The surface we are looking at belongs to ribonuclease H from Desulfofundulus. It is a stretch of beta sheet with an exposed edge, bordered by helices and by a loop near the start of the chain. Our 66-residue minibinder lays its helices across that sheet and pairs a short strand with its edge.

Here is the target: MRNACNACYVEIHCDGSHLPRNGAAYGGYEARVDGQLTRRWKGRVKAADSLEAEFQAVIRALRWAVKKGYQHVVVFTDCMALVRMVRAGARPGGKYARFIRRVAALAKLIGSVWFQWVPRERNRQADMLCRAARKYA

And here is the starting binder: VKSPEEIVEEIIELRRRKFEKYRRKYGSGAFPKAASREYAEEVEREARRRFPGFEEEYESYSYYSR

Computed backbone of the complex, before any changes:
């Protein structure tokens, strides 16, 4: 089977959170394929701060999309800094360089990826998955 | 007078509409790489026309293979 889902339109809402007091971090994402809810994920992630947690949620979502063979993906996030950093690309010695490079590599494997900031109110389902992951930690 | 939230929603809907147009053109079969690139370029062109500077102003970034 050559192109399992290159005509699928995949929209993924991602969120990550970091609890400063105990250092635990969580991620969640919700994916719709051609408007149909197809995947929800939540879990603990390895992250030193909130921005790393946001990156980890996006990386988990993009890895899932790669495994499924999707070729047109939109990533929604309420983290403006993540979108800015991905657009700018990794700088040598940059604090988040390895995360930015990993996102870029996954986007290359997928082929077409949009990164779109959305207001927090438009990202509630991913936020709820993060909160749920914290509850079951 | 449109808010940033309304403009973001219009960009999201623009992407959906243009993708559906291209999918209808190629059916349920293979979506050629050239069509995927053309789709992305058309979305960028129209979004830039309607919302100049939208990538930086509304934190929107597109990666696609050539």
């Amino acid at each position: 089977m050559r192109n399992a889902c290159n005509a699928c339109y995949v929209e993924i809402h991602c969120d990550g959170s970091h609890l400063p007091r105990n250092g635990a971090a969580y991620g969640g994402y919700e994916a719709r394929v051609d408007g149909q809810l197809t995947r929800r994920w939540k879990g603990r992630v390895k992250a030193a701060d909130s921005l790393e947690a946001e990156f980890q949620a996006v990386i988990r979502a993009l890895r899932w999309a790669v495994k499924k063979g999707y070729q047109h993906v939109v990533v929604f996030t309420d983290c403006m800094a993540l979108v800015r950093m991905v657009r700018a690309g990794a700088r040598p010695g940059g604090k988040y360089a390895r995360f930015i490079r990993r996102v870029a590599a996954l986007a290359k494997l997928i082929g077409s990826v949009w990164f779109q900031w959305v207001p927090r109110e438009r990202n509630r389902q991913a936020d709820m998955l993060c909160r749920a992951a914290r509850k079951y930690a | 007078v449109k808010s940033p939230e309304e403009i973001v929603e219009e960009i999201i809907e623009l992407r959906r509409r243009k993708f559906e147009k291209y999918r209808r053109k190629y059916g349920s079969g293979a979506f050629p790489k050239a069509a995927s690139r053309e789709y992305a370029e058309e979305v960028e062109r129209e979004a830039r026309r309607r919302f100049p500077g939208f990538e930086e102003e509304y934190e929107s970034y597109s990666y696609y293979s050539r």

Every structure and binding effect here is inferred by computation, not measured. We compare each trial with the parent sequence, meaning the best design so far.

## Trial 1: positions 16 and 44

We begin with R to I at position 16 and E to L at position 44. Binder R16 rests on target Y9 and forms a salt bridge with target E11, while binder E44 lies against target W114.

In silico, these replacements should lower affinity sharply, so we keep the parent sequence. The variant cannot be placed reliably on the target, which leaves the loss of the salt bridge as only a plausible explanation.

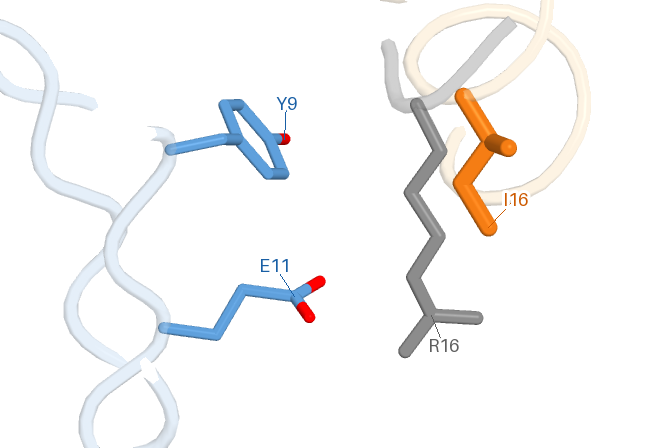
R to I at position 16, overlaid on the parent's pose, with the old side chain gray, the new one orange, and target Y9 and E11 blue. In every panel, a dashed line is a polar contact in that particular model; the text goes by what most predictions agree on, which may be fewer bonds.

## Trial 2: positions 30 and 59

Next come A to R at position 30 and E to G at position 59. Binder A30 grazes target N6. Binder E59 touches the target's M80 and V83, pairs with its R84 and R87, and bonds backbone to backbone with its W117.

With both in place, the binder is predicted to outperform the parent sequence, and we carry them forward. Binder R30 brushes target N6 and Q71. Binder G59 keeps the backbone bond and adds one to target Q116, while binder E56 takes over the salt bridge to target R87. Glycine's flexibility may help the loop settle, though neither replacement is tested alone.

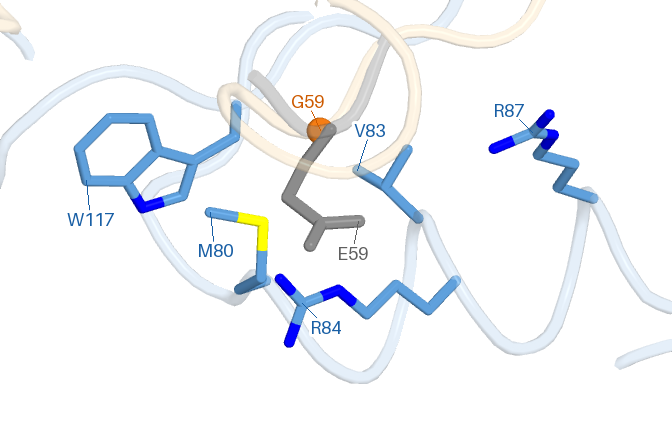
E to G at position 59, with target M80, V83, R84, R87 and W117.

## Trial 3: positions 12, 23 and 39

Now we try I to A at position 12, R to W at position 23 and Y to M at position 39. The isoleucine touches target F76, the arginine meets target A7 and pairs with target D34, and the tyrosine grazes target Y9.

The computed verdict is that binding worsens, so the parent sequence stays. The alanine has no stable partner, the tryptophan turns to target R2, and the methionine skims target H72. Losing both a hydrophobic contact and a charge pair is the likely cost.

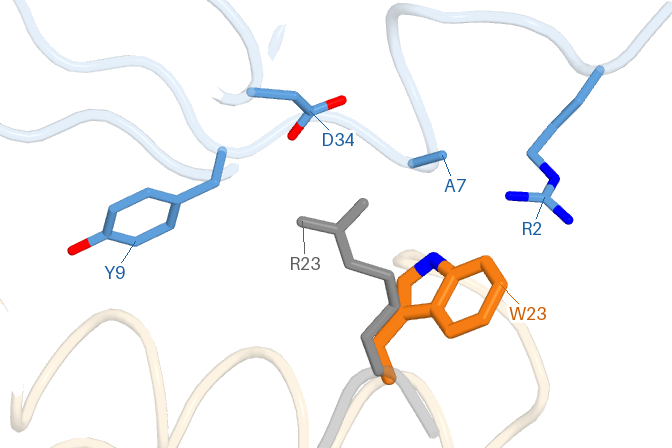
R to W at position 23, with target R2, A7, Y9 and D34.

## Trial 4: positions 9, 16 and 44

Consider E to Q at position 9, R to I at position 16 and E to R at position 44. Binder E9 and R16 form salt bridges with target R122 and E11, respectively, and binder E44 brushes target W114.

Against this target, the combination is predicted to be strongly unfavorable, and we drop it. The glutamine hydrogen-bonds to target R122 and the new arginine rests on target W114, but the isoleucine makes no lasting contact. Removing those salt bridges probably outweighs what is gained.

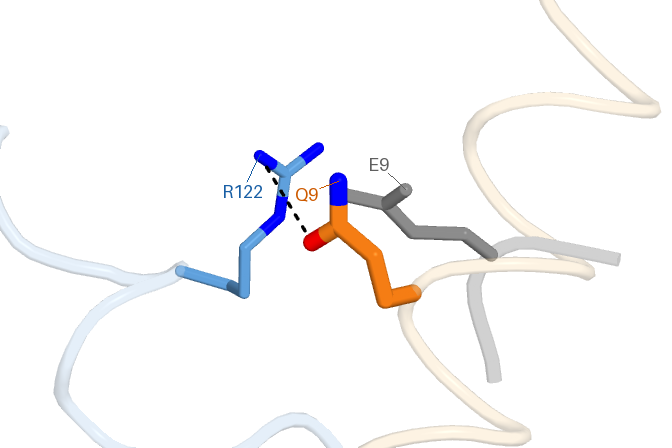
E to Q at position 9, with target R122.

## Trial 5: positions 15 and 36

Here we have R to L at position 15 and S to T at position 36. Binder R15 lies against target W114 and Q116, hydrogen-bonding to the latter, and binder S36 hydrogen-bonds to target H72.

The predicted change in binding is an increase, and this becomes the parent sequence. The leucine nestles against target V74 and W114, and binder I11 joins it at that tryptophan. The threonine keeps the hydrogen bond and adds packing. A closer nonpolar fit is the likely reason, and either replacement could contribute.

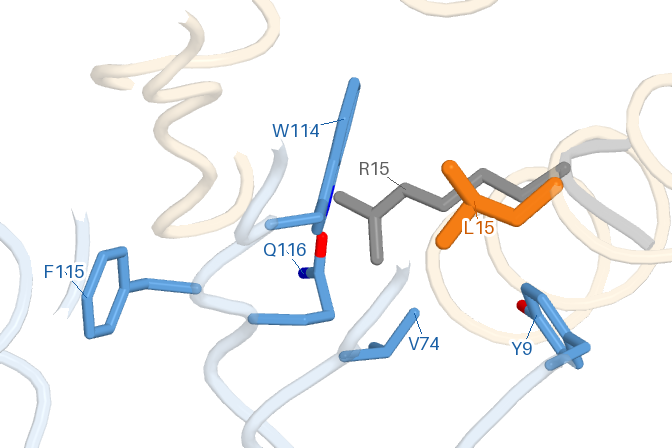
R to L at position 15, with target Y9, V74, W114, F115 and Q116.

## Trial 6: positions 16 and 23

This trial combines R to L at position 16 with R to E at position 23. The first arginine engages target Y9 and E11, the second target D34 and the backbone of target A7.

The expected effect on affinity is severely detrimental, so we keep neither. The leucine still touches target Y9, but the glutamate has no stable contact and the binder shifts. The target's acidic residues seem to need positive partners, and glutamate may even be repelled.

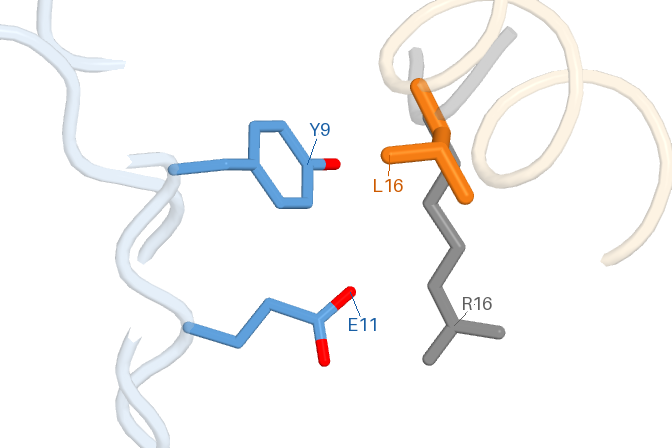
R to L at position 16, with target Y9 and E11.

## Trial 7: positions 11, 16 and 31

Now take I to L at position 11, R to P at position 16 and F to H at position 31. The isoleucine touches target W114, the arginine target Y9 and E11, and the phenylalanine target N6 and H72.

In silico, this set should greatly lower affinity, and the parent sequence stands. The leucine makes only glancing contacts, while the histidine meets target A7 and Q71. Proline reaches target Y9 but cannot form the salt bridge, and it probably strains the helix too.

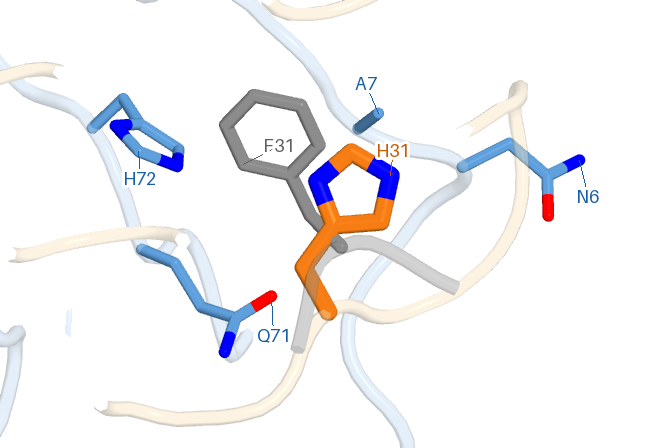
F to H at position 31, with target N6, A7, Q71 and H72.

## Trial 8: positions 19, 59 and 62

The replacements are F to W at position 19, G to V at position 59 and S to M at position 62. Binder F19 sits among target A7, C8, Y9 and H72. The glycine's backbone bonds to target Q116 and W117, and the serine touches target W114.

With these in place, the binder is predicted to fall far short of the parent sequence, which we retain. The tryptophan keeps most of those neighbors, but the valine trades the backbone bonds for contact with target W114, and the methionine only skims the sheet. Disturbed pairing along the edge may be responsible.

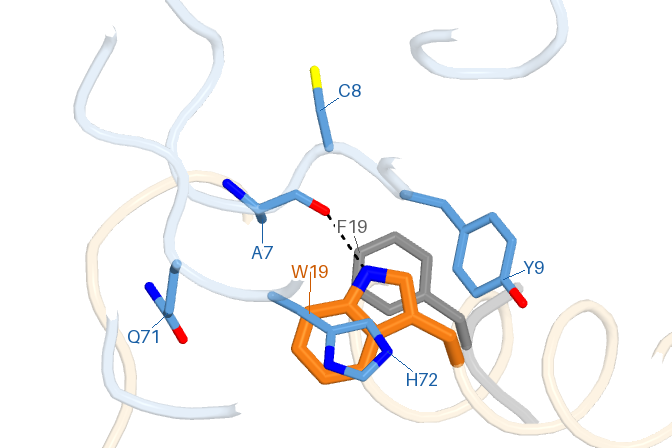
F to W at position 19, with target A7, C8, Y9, Q71 and H72.

## Trial 9: positions 15, 61 and 63

Next are L to A at position 15, Y to W at position 61 and Y to F at position 63. The leucine covers target V74 and W114. Binder Y61 lies against target V86, R87 and F115, binder Y63 against target A107 and K108, and both pair with the sheet's backbone.

The computed verdict is much weaker binding, so we discard the set. All three new residues make only faint contacts, and the tyrosines' backbone bonds disappear. Alanine is probably too small, and the altered rings may unseat the strand.

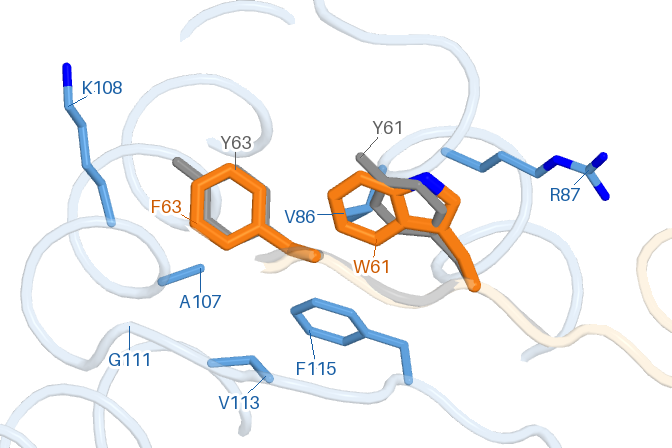
Y to W at position 61 and Y to F at position 63, with target residues including V86, R87, A107, K108 and F115.

## Trial 10: positions 11, 43 and 61

We try I to M at position 11, V to Y at position 43 and Y to F at position 61. Binder I11 and V43 touch target W114, and binder Y61 meets target V86, R87 and F115.

The combination is modelled as highly unfavorable, and the parent sequence remains. The phenylalanine preserves the backbone bond and most of the packing, while the methionine merely grazes target Q116. The new tyrosine still touches target W114, and its bulk may displace the binder, which loses hydrogen bonds to target N6 and H72.

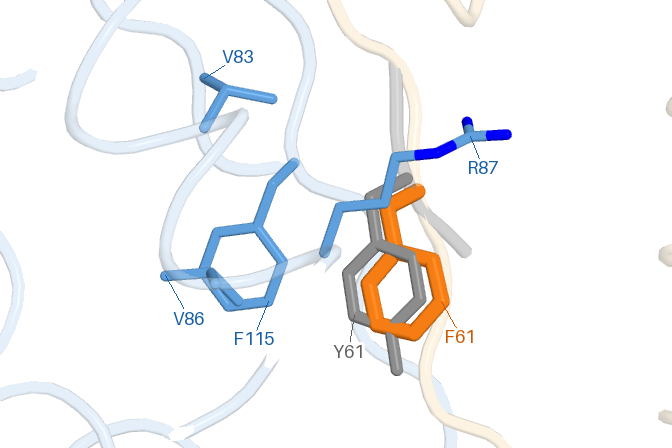
Y to F at position 61, with target V83, V86, R87 and F115.

## Trial 11: positions 31, 40 and 65

Here come F to W at position 31, A to V at position 40 and S to P at position 65. The phenylalanine contacts target N6 and H72, the alanine brushes target S112, and the serine shares a backbone bond with target G111.

The predicted change in binding is an increase, so all three enter the parent sequence. Binder W31 rests on target A7 and H72 and bonds through its backbone to target Q71, while binder S28 gains a backbone bond to target A7. The valine and proline touch only lightly. A better seated loop around position 31 may outweigh the hydrogen bonds lost at positions 36 and 65.

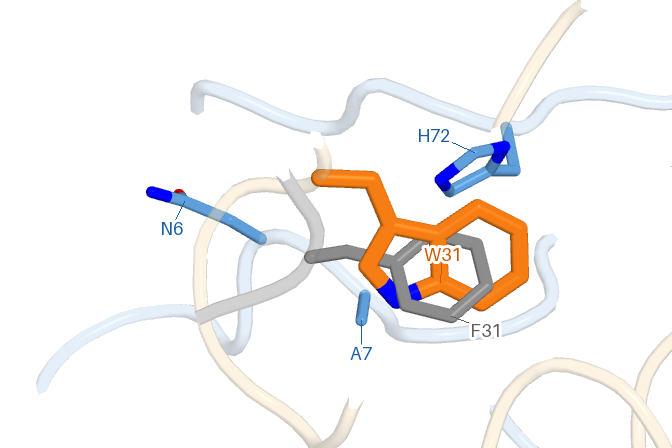
F to W at position 31, with target N6, A7 and H72.

## Trial 12: positions 30 and 62

Consider R to N at position 30 and S to I at position 62. The arginine lies along target N6 and Q71, and the serine against target W114.

The expected effect on affinity is detrimental, and neither is kept. Yet the asparagine hydrogen-bonds to both of the arginine's partners, and the isoleucine touches target V113 and W114. Binder W31 does lose its bond to target Q71, but the contacts offer no clear explanation.

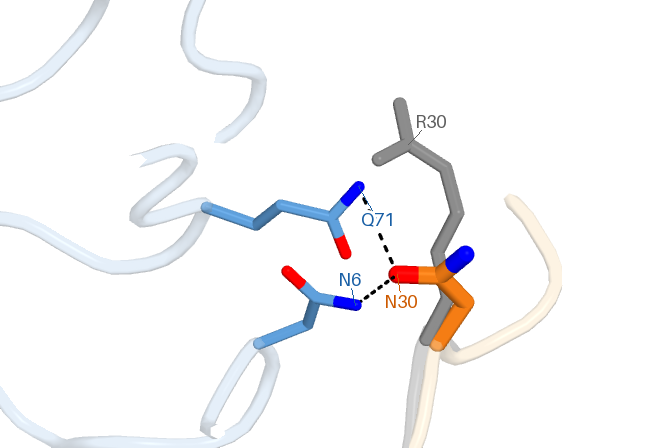
R to N at position 30, with target N6 and Q71.

## Trial 13: positions 5 and 61

Now we pair E to K at position 5 with Y to F at position 61. The glutamate touches target P119, and the tyrosine target V86, R87 and F115.

In silico, the pair should leave affinity about the same, so the parent sequence stays. The lysine reaches target P119 and E121, and the phenylalanine keeps the backbone bond and most of the packing. The hydroxyl thus seems dispensable, suggesting that the loss in trial 10 owes more to the other replacements.

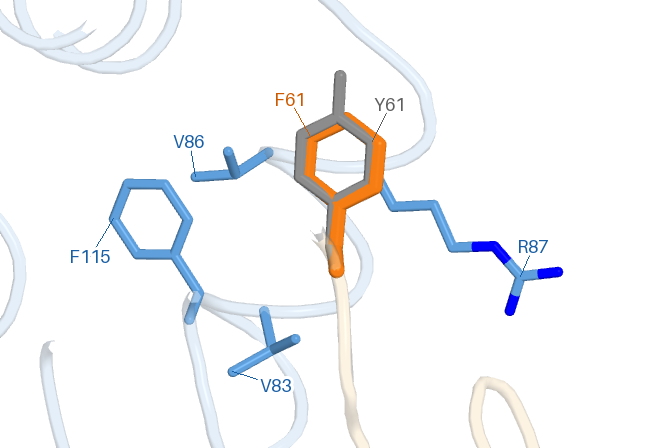
Y to F at position 61, with target V83, V86, R87 and F115.

## Trial 14: positions 56 and 60

Take E to Q at position 56 and S to W at position 60. The glutamate forms salt bridges with target R84 and R87. The serine touches target W114 and hydrogen-bonds to target Q116.

With both in place, the binder is predicted to roughly match the parent sequence, which we keep. The salt bridges vanish, but the tryptophan lies against target W114 and Q116, and its backbone bonds to target R87. Gains and losses may cancel.

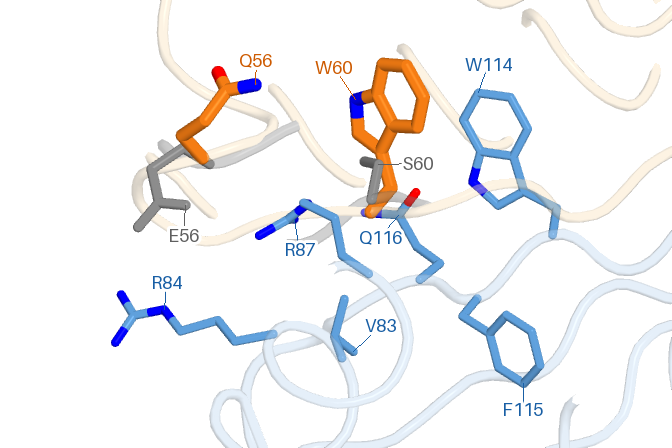
S to W at position 60 and E to Q at position 56, with target residues including R84, R87, W114 and Q116.

## Trial 15: positions 59 and 63

Next are G to N at position 59 and Y to E at position 63. The glycine bonds to target Q116 and W117. The tyrosine rests on target A107 and K108 and pairs with the backbone of target V113.

The computed verdict is that binding worsens greatly, so both are dropped. The asparagine engages target Q116 but releases target W117, and the glutamate only grazes target G111. The pairing probably loosens at both ends of the strand.

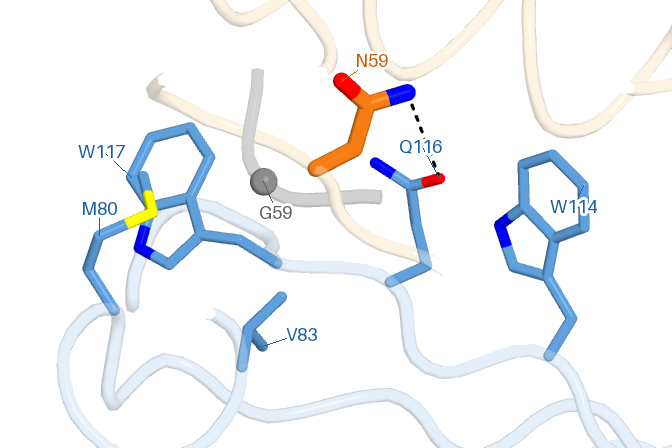
G to N at position 59, with target M80, V83, W114, Q116 and W117.

## Trial 16: positions 55 and 64

Here we have E to R at position 55 and Y to K at position 64. The glutamate brushes target R87, and the tyrosine target G111 and S112.

Against this target, no appreciable effect is predicted, and the parent sequence stands. The arginine leans on target R87 and the lysine skims target G111. Both positions probably contribute little.

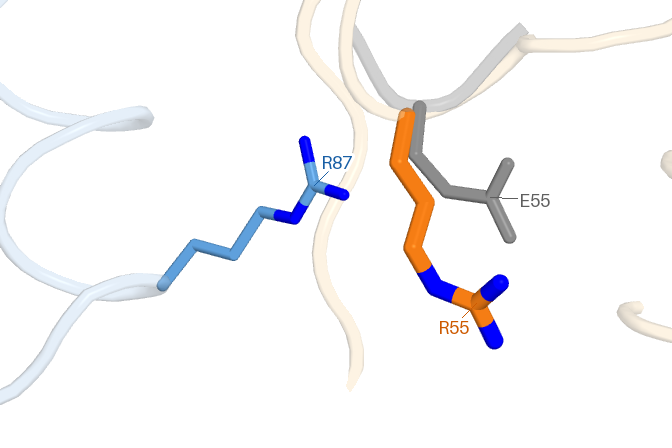
E to R at position 55, with target R87.

## Trial 17: positions 36, 58 and 59

We try T to A at position 36, Y to P at position 58 and G to Y at position 59. The threonine touches target H72. The other two bond through their backbones to target Q116, and the glycine also to target W117.

The predicted change in binding is a decrease, so we keep the parent sequence. The new tyrosine preserves the backbone bonds and reaches target M80, but the alanine hardly meets target H72. The proline rests on target R84, which loses its bonds to binder E56, so distortion of the binder's third helix may contribute.

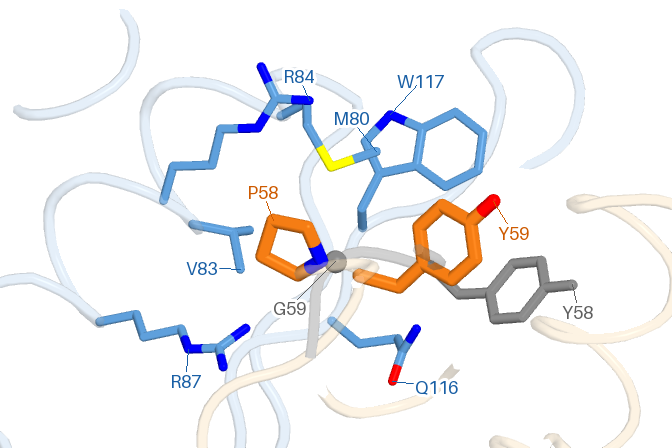
G to Y at position 59 and Y to P at position 58, with target residues including M80, R84, Q116 and W117.

## The design and its target

The best design overall comes from trial 11 and also carries the replacements from trials 2 and 5. It is predicted to bind far better than the start, with a confidently modelled interface.

Here is its sequence: VKSPEEIVEEIIELLRRKFEKYRRKYGSGRWPKAATREYVEEVEREARRRFPGFEEEYGSYSYYPR

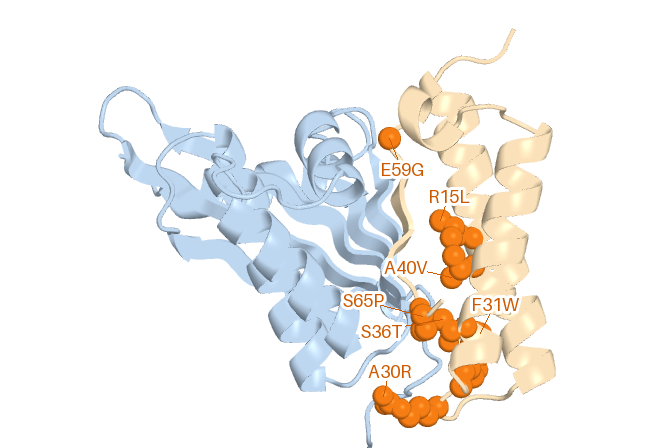
The whole final complex, with the target pale blue, the binder pale orange, and side chains that differ from the start as orange spheres.

So what does this target want? Because the replacements come in groups, each preference is an inference. On the binder's first helix, the predictions favor complementary charges: arginines at positions 16 and 23 for target E11 and D34, and glutamate at 9 for target R122. Every variant lacking binder R16 fares far worse.

They also favor aliphatic side chains at binder positions 11, 12, 15 and 43, covering target V74, F76 and W114, and aromatic rings at 19 and 31 beside target A7 and H72. Along the sheet's edge, they favor intact backbone pairing, with glycine at binder position 59, a small residue at 62, tyrosine or phenylalanine at 61, and tyrosine at 63. Binder positions 5, 55 and 64 appear tolerant.

The predictions argue against removing the first helix's salt bridges, shrinking its hydrophobic side chains, putting proline into the helices, or pulling the binder's strand away from the target's sheet.